Designing a minibinder against a putative zinc ribbon protein

The target is a putative zinc ribbon domain-containing protein from Bacilli.

Target sequence: MEKFCQSCGMPLTKSNQGTEANNGKSSKYCNLCYKNGNFTQPDISFEQMKQIGLEGIDHGNNGAIKKFILKLGYPMQLKNLSRWKK

Starting binder: SLMEWFWERLLAIVRAFERAKDKRAFARRFVDGFKRHLREHGEEHKTEDLRIVEDFAQALLDHPGDVERVAREFARRVFGDDPRLDEVFAMFD

Structure prediction before any mutation:
């Protein structure tokens, strides 16, 4: 199992894995991104995913440094995930 | 976990610093970015947080060949020296 969702970059755990068409658990994607063998937002762009992630971090209940580091590092992580890597 | 997210992203940042041709400019942009972050959130009063970030940027400049150790020390300041950080660091070794 990957350490991070290869679509949105959130940590993968046994409790948040996405699902394949046979209801088996995904080893690559979280349940917000991947259901029944399909991406939940198949047409979303890299830039749109990036903005959604940055906004999500800002809405979290974390201190200023934590938010800053998470947001600053997010684009660097995101571009290297399997979904977005060319 | 939050610690894993933070650490993975912090590692990406310090590796970018390590590769930067102009490390002083990188450090300056990093600190200025945090000041902007505080301003955008109405948190300019968080002077201790700014000092922690400034210390981190200076430590990267002082030890450009040892960025992972500097990053570990910074993470300990941010999470209050939480012993669970050692488990997180080990996951990425």
């Amino acid at each position: 199992m990957e350490k991070f969702c290869q679509s949105c970059g959130m940590p993968l755990t046994k409790s948040n894995q996405g699902t394949e068409a046979n209801n088996g658990k995904s080893s690559k994607y979280c349940n917000l991104c991947y259901k029944n063998g399909n991406f939940t937002q198949p047409d979303i762009s890299f830039e749109q995913m990036k903005q959604i992630g940055l906004e999500g971090i800002d809405h979290g209940n974390n201190g200023a440094i934590k938010k800053f580091i998470l947001k600053l590092g997010y684009p660097m992580q995101l571009k290297n995930l399997s979904r977005w890597k060319k | 976990s939050l610690m894993e997210w933070f650490w993975e992203r912090l590692l990406a940042i310090v590796r970018a610093f390590e590769r930067a041709k102009d490390k002083r400019a990188f450090a300056r942009r990093f600190v200025d970015g945090f000041k902007r972050h505080l301003r955008e959130h109405g948190e300019e009063h968080k002077t201790e947080d700014l000092r922690i970030v400034e210390d981190f940027a200076q430590a990267l400049l002082d030890h450009p060949g040892d960025v992972e150790r500097v990053a570990r020390e910074f993470a300990r300041r941010v999470f209050g020296d939480d012993p669970r950080l050692d488990e997180v660091f080990a996951m990425f070794d």

All structures and binding effects here are computed, not measured.

Binder L2 rests against target N62, while binder L38 grazes target A64. Does L2T with L38F disrupt association?

Prediction: No, association is about the same, and the start remains the running best. Threonine only skims target N62, while the larger phenylalanine settles against target A64, perhaps offsetting that loss.

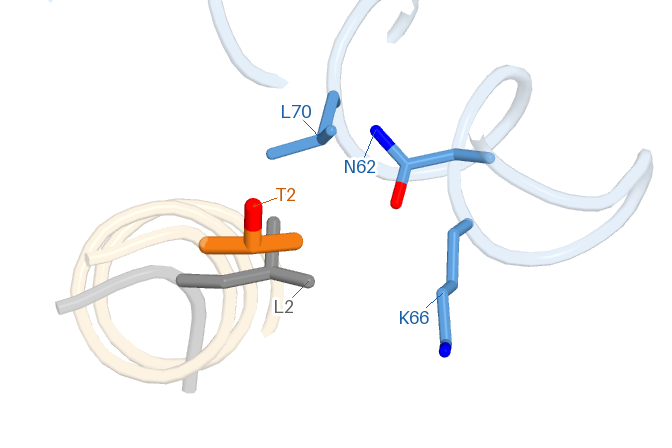
L2T beside target N62, K66 and L70, with the old side chain gray, the new orange and target residues blue. In every panel, a dashed line is a polar contact in that particular model; the text goes by what most predictions agree on, which may be fewer bonds.

Binder F74 touches target I65 and I69, and binder L2 meets target N62. How does F74Y with L2H affect affinity?

Prediction: There is no discernible effect. Histidine only brushes target N62. Tyrosine keeps both isoleucine contacts, probably because it retains the ring.

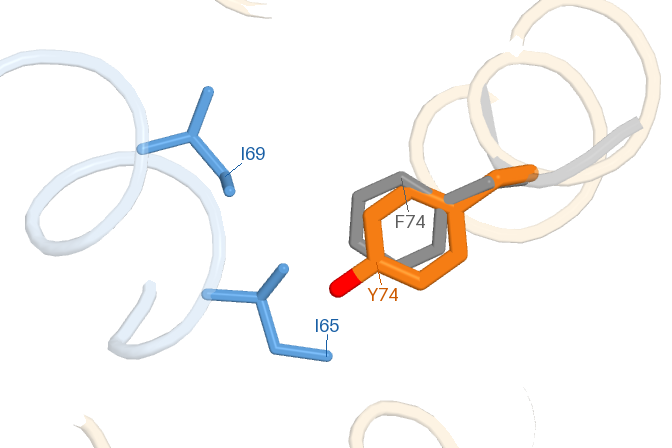
F74Y beside target I65 and I69.

Binder H41 hydrogen-bonds to target D58, while binder P83 has no stable target contact. With H41N and P83D, does the binder hold on any differently?

Prediction: Not really. Neither new residue engages the target steadily, suggesting that this hydrogen bond is dispensable.

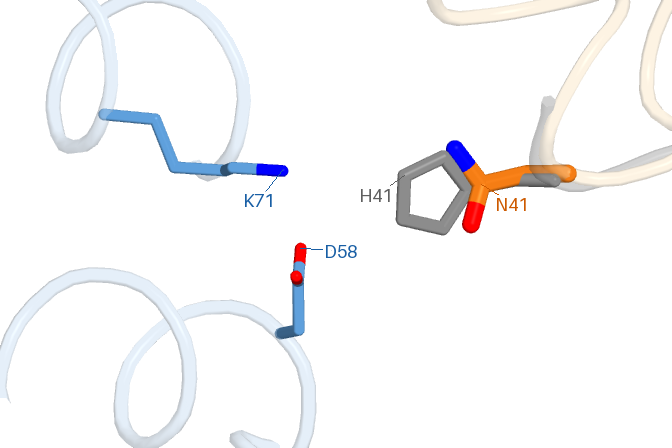
H41N with target D58 and K71.

Binder H37 lies against target A64, K67 and F68, hydrogen-bonding to the alanine's backbone. Binder D49 touches target I65. Would H37W with D49Y be a step backward?

Prediction: No, more like standing still. Tryptophan keeps the packing without the bond, and tyrosine adds target A64, which may compensate.

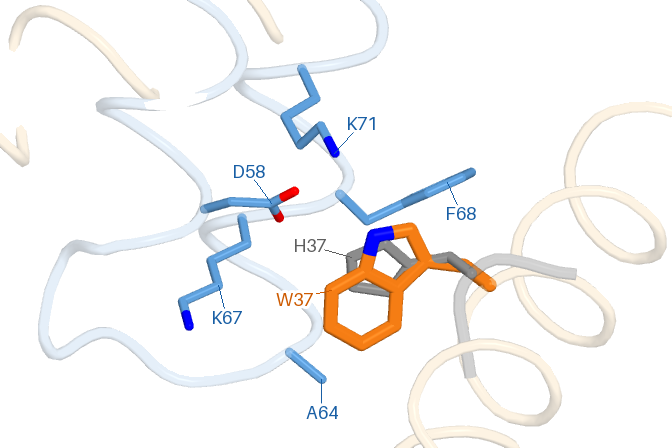
H37W beside target A64, K67 and F68.

Binder I13 touches target I69, L72, G73 and M76. Binder F34, H37 and I52 together cover target A64, I65, K67 and F68. What follows from I13T, F34V, H37M and I52Y?

Prediction: Binding is impaired. Threonine retains only target L72, and valine only target F68. Methionine loses histidine's backbone bond, while tyrosine keeps target I65. Thinner hydrophobic coverage is a plausible cause, though no swap is isolated.

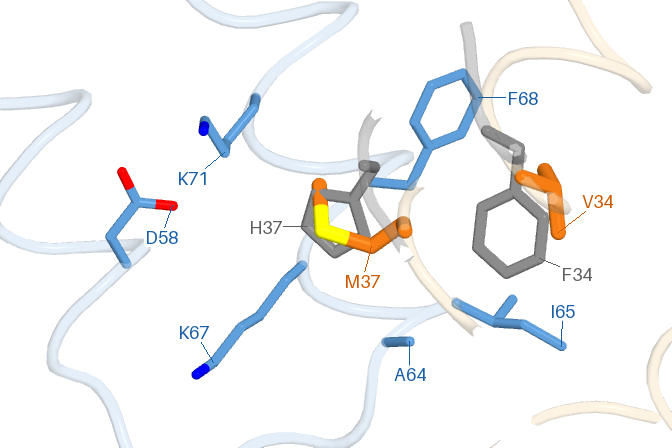
H37M and F34V with target A64, I65, K67 and F68.

Binder L2 contacts target N62, and binder E4 skims target F4 and P11. What is the binding outcome of L2R with E4W?

Prediction: No meaningful shift. Both new side chains make only glancing contact, so their bulk probably buries little extra surface.

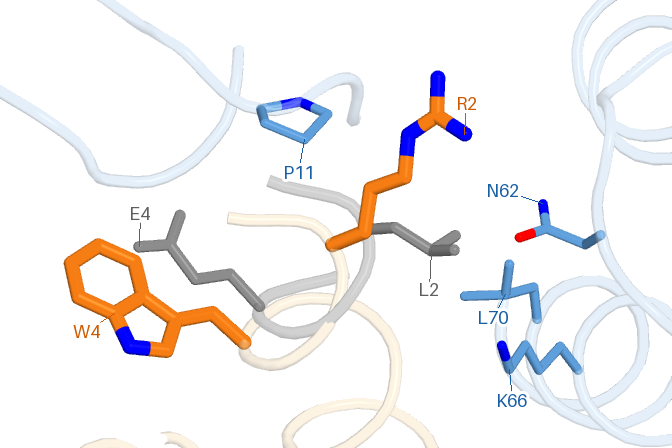
L2R and E4W with target P11, N62, K66 and L70.

Binder S1 grazes target P11, and binder F34 covers target A64, I65 and F68. Does S1N with F34M disrupt association?

Prediction: No, association is unaffected. Asparagine stays peripheral, and methionine, flexible and nonpolar, appears to stand in for the ring against the same partners.

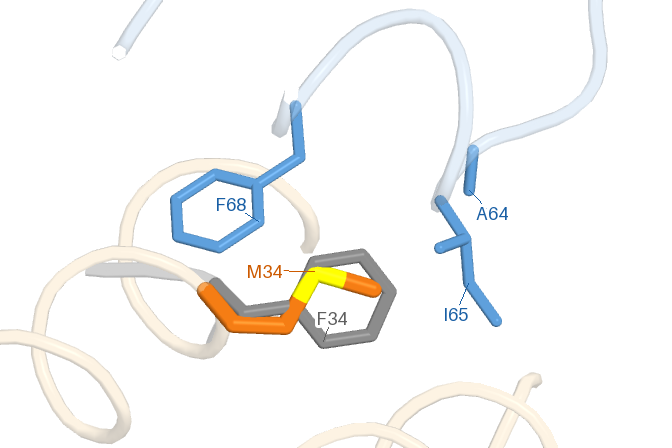
F34M beside target A64, I65 and F68.

Binder E8 touches target F4 and Q77; binder H37 meets target A64, K67 and F68; binder F79 meets target K66. Binder E68 has no lasting target contact. How do E8K, H37F, E68D and F79Y affect affinity?

Prediction: Affinity stays about level. Lysine keeps only target F4, but both new rings preserve their predecessors' packing, which may be enough.

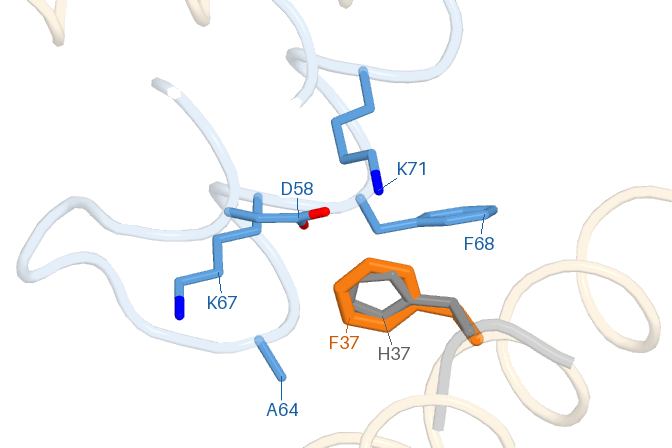
H37F beside target A64, K67 and F68.

Binder W5 spans target F4, G9, M10, P11 and L70, and binder E8 meets target F4 and Q77. Binder R9 hydrogen-bonds to target L70 and Q77, and binder H41 to target D58. With W5F, E8G, R9L and H41R, does the hold change?

Prediction: It is much as before. Glycine loses contact and leucine packs without hydrogen bonds, while phenylalanine shifts toward target Y74 and Q77. The new arginine forms a salt bridge with target D58, possibly offset by repulsion from target K67.

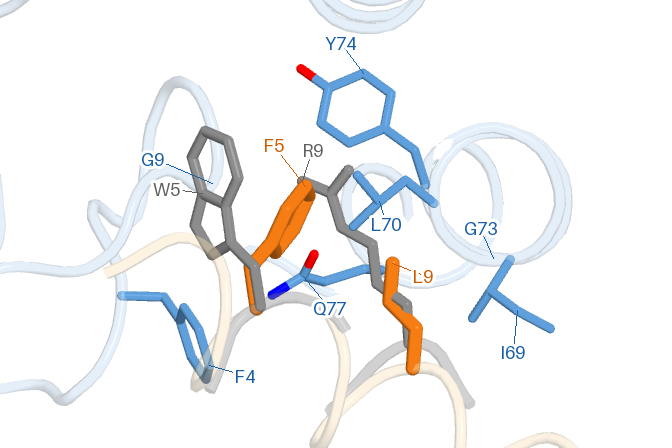
W5F and R9L with target F4, L70, G73, Y74 and Q77.

Binder L2 meets target N62, binder W5 covers the patch around target P11, and binder F34 and D49 share target I65. Would L2V, W5F, F34I and D49Y set the binder back?

Prediction: No, it holds its ground. Valine makes only light contact, and phenylalanine keeps target M10 and P11. Isoleucine gives up target A64 and I65, but tyrosine touches both, perhaps filling the gap.

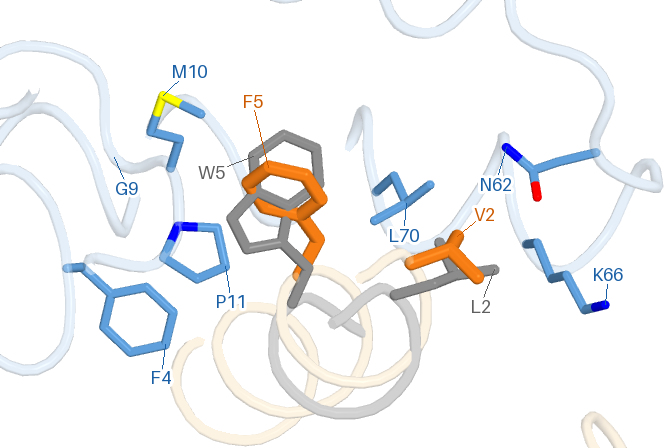
W5F and L2V with target M10, P11, N62 and L70.

Binder R9 lies along target L70, G73 and Y74, and binder F30 covers target F68, I69 and L72. Binder F34 also touches target F68, and binder F79 meets target K66. How does binding fare with R9K, F30A, F34Y and F79I?

Prediction: It is essentially unchanged. Lysine and tyrosine preserve most contacts, while alanine and isoleucine scarcely reach the target. Binder W5 gains target I57 and Y74, possibly compensating.

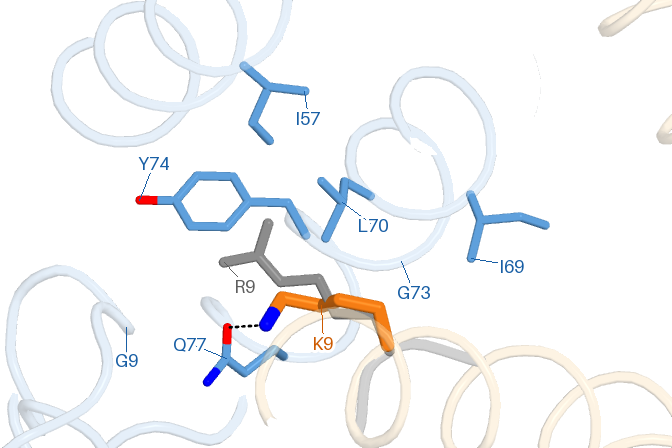
R9K beside target L70, G73, Y74 and Q77.

Binder W5 hydrogen-bonds to the backbone of target G9, and binder H41 bonds to target D58. What comes of W5Y with H41R?

Prediction: No real shift, so the start is still the running best. Tyrosine bonds to target Q77 instead. Arginine again pairs with target D58 near the positive K67, where attraction and repulsion may cancel.

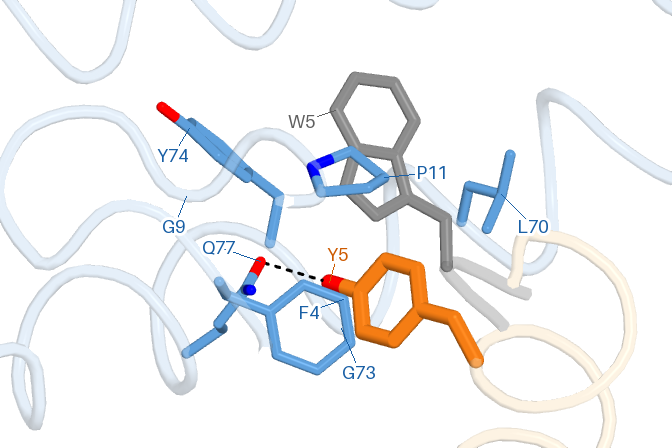
W5Y beside target F4, L70 and Q77.

Binder E8 touches target F4 and Q77, and binder L10 touches target I69. Does E8R with L10F disrupt association?

Prediction: No, association is strongly promoted, and both swaps enter the running best. Phenylalanine may cover target I69 more fully. Arginine keeps target F4 despite the like charge of target K3 nearby, while binder E4 gains a salt bridge to that lysine and packing against target F4. Neither swap can take sole credit.

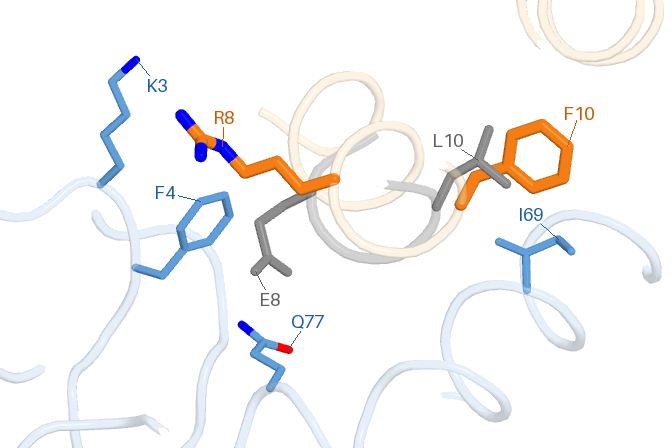
E8R and L10F with target K3, F4, I69 and Q77.

Binder E4 now pairs with target K3, and binder W5 spans target F4, M10, P11, I57 and L70. Binder F34 and H37 both engage target A64 and F68. What do E4D, W5V, F34M and H37L do to affinity?

Prediction: Affinity falls sharply, and the swaps are dropped. The binder sits differently, and of the new residues only leucine keeps steady contact, with target F68. Altering both patches together may undermine the original placement.

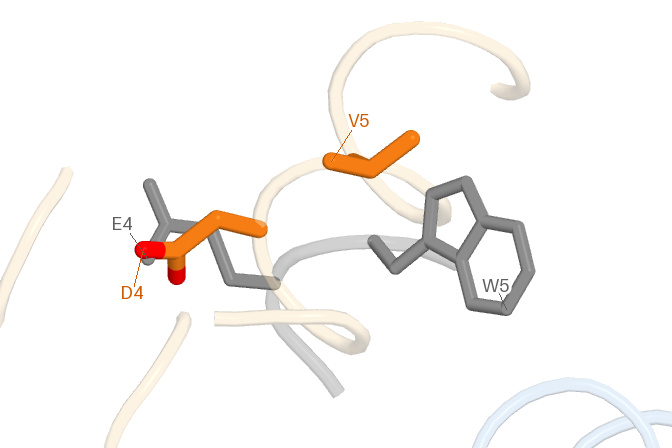
W5V and E4D, with the old binder overlaid on the new pose and no target residue near enough to draw.

Binder L2 meets target N62, binder W5 covers the patch around target F4, and binder R9 touches target G73 and Q77. Binder V67 lacks stable target contact. With L2N, W5A, R9A and V67A, does the binder hold on differently?

Prediction: Yes, its hold weakens, and the running best stands. Asparagine hydrogen-bonds to target N62, but binder A5 hardly reaches the target, binder A9 touches only target I69, and binder E4 loses its salt bridge. Shortening two large interface side chains together probably sacrifices too much contact.

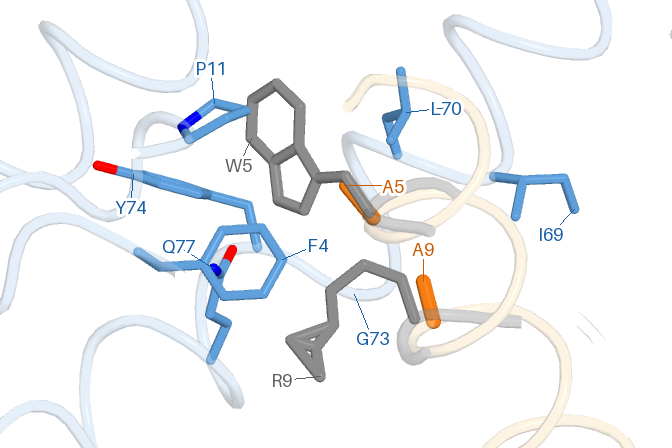
W5A and R9A with target F4, I69, L70, G73 and Q77.

Binder L2 touches target N62, binder E4 pairs with target K3, and binder W5 covers target F4 and its surroundings. Binder A12 has no steady target partner. Would L2N, E4M, W5A and A12L be a step backward?

Prediction: No, a large step forward, and this design becomes the running best. Asparagine bonds to target N62, methionine rests on target F4, and leucine reaches target M76 and Q77. Alanine makes little contact, but binder R8 gains target Q77, and binder R9 gains target L70 and Y74. Packing spread along the helix plausibly outweighs the missing tryptophan. L2N and W5A also appear in the previous design, so the accompanying swaps evidently matter.

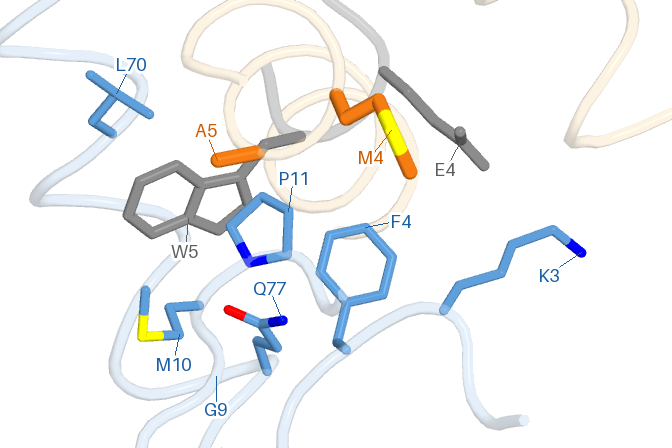
W5A and E4M with target K3, F4, P11 and L70.

This design is the overall best, predicted to bind far better than the start. It carries L2N, E4M, W5A, E8R, L10F and A12L.

Final binder: SNMMAFWRRFLLIVRAFERAKDKRAFARRFVDGFKRHLREHGEEHKTEDLRIVEDFAQALLDHPGDVERVAREFARRVFGDDPRLDEVFAMFD

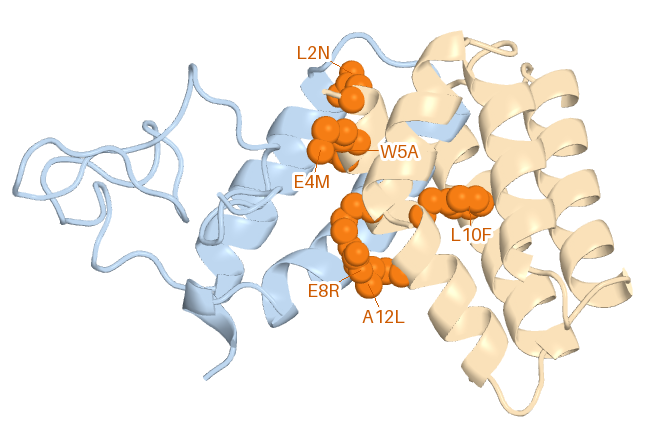
The final complex, with the target pale blue, the binder pale orange and side chains that differ from the start as orange spheres.

The predictions favor broad nonpolar coverage of the target's helical surface from A64 to Q77, along with its loop residue F4. On the binder's first helix, that means hydrophobic side chains at 4, 6, 10, 12 and 13, long ones at 8 and 9, and possibly a hydrogen-bonding partner for target N62 at 2. Binder positions 34 and 37 accommodate various bulky residues against target F68, while 52, 53, 74 and 78 surround target I65 with nonpolar groups.

Since every design combines swaps, these preferences are inferences. Binder position 5 can be small when its neighbors supply packing, and arginine at 41 brings no evident predicted gain. The predictions disfavor shrinking several contact residues at once without replacing their packing, as in the designs that trim binder positions 13 and 34, 5 and 9, or 4, 5 and 34.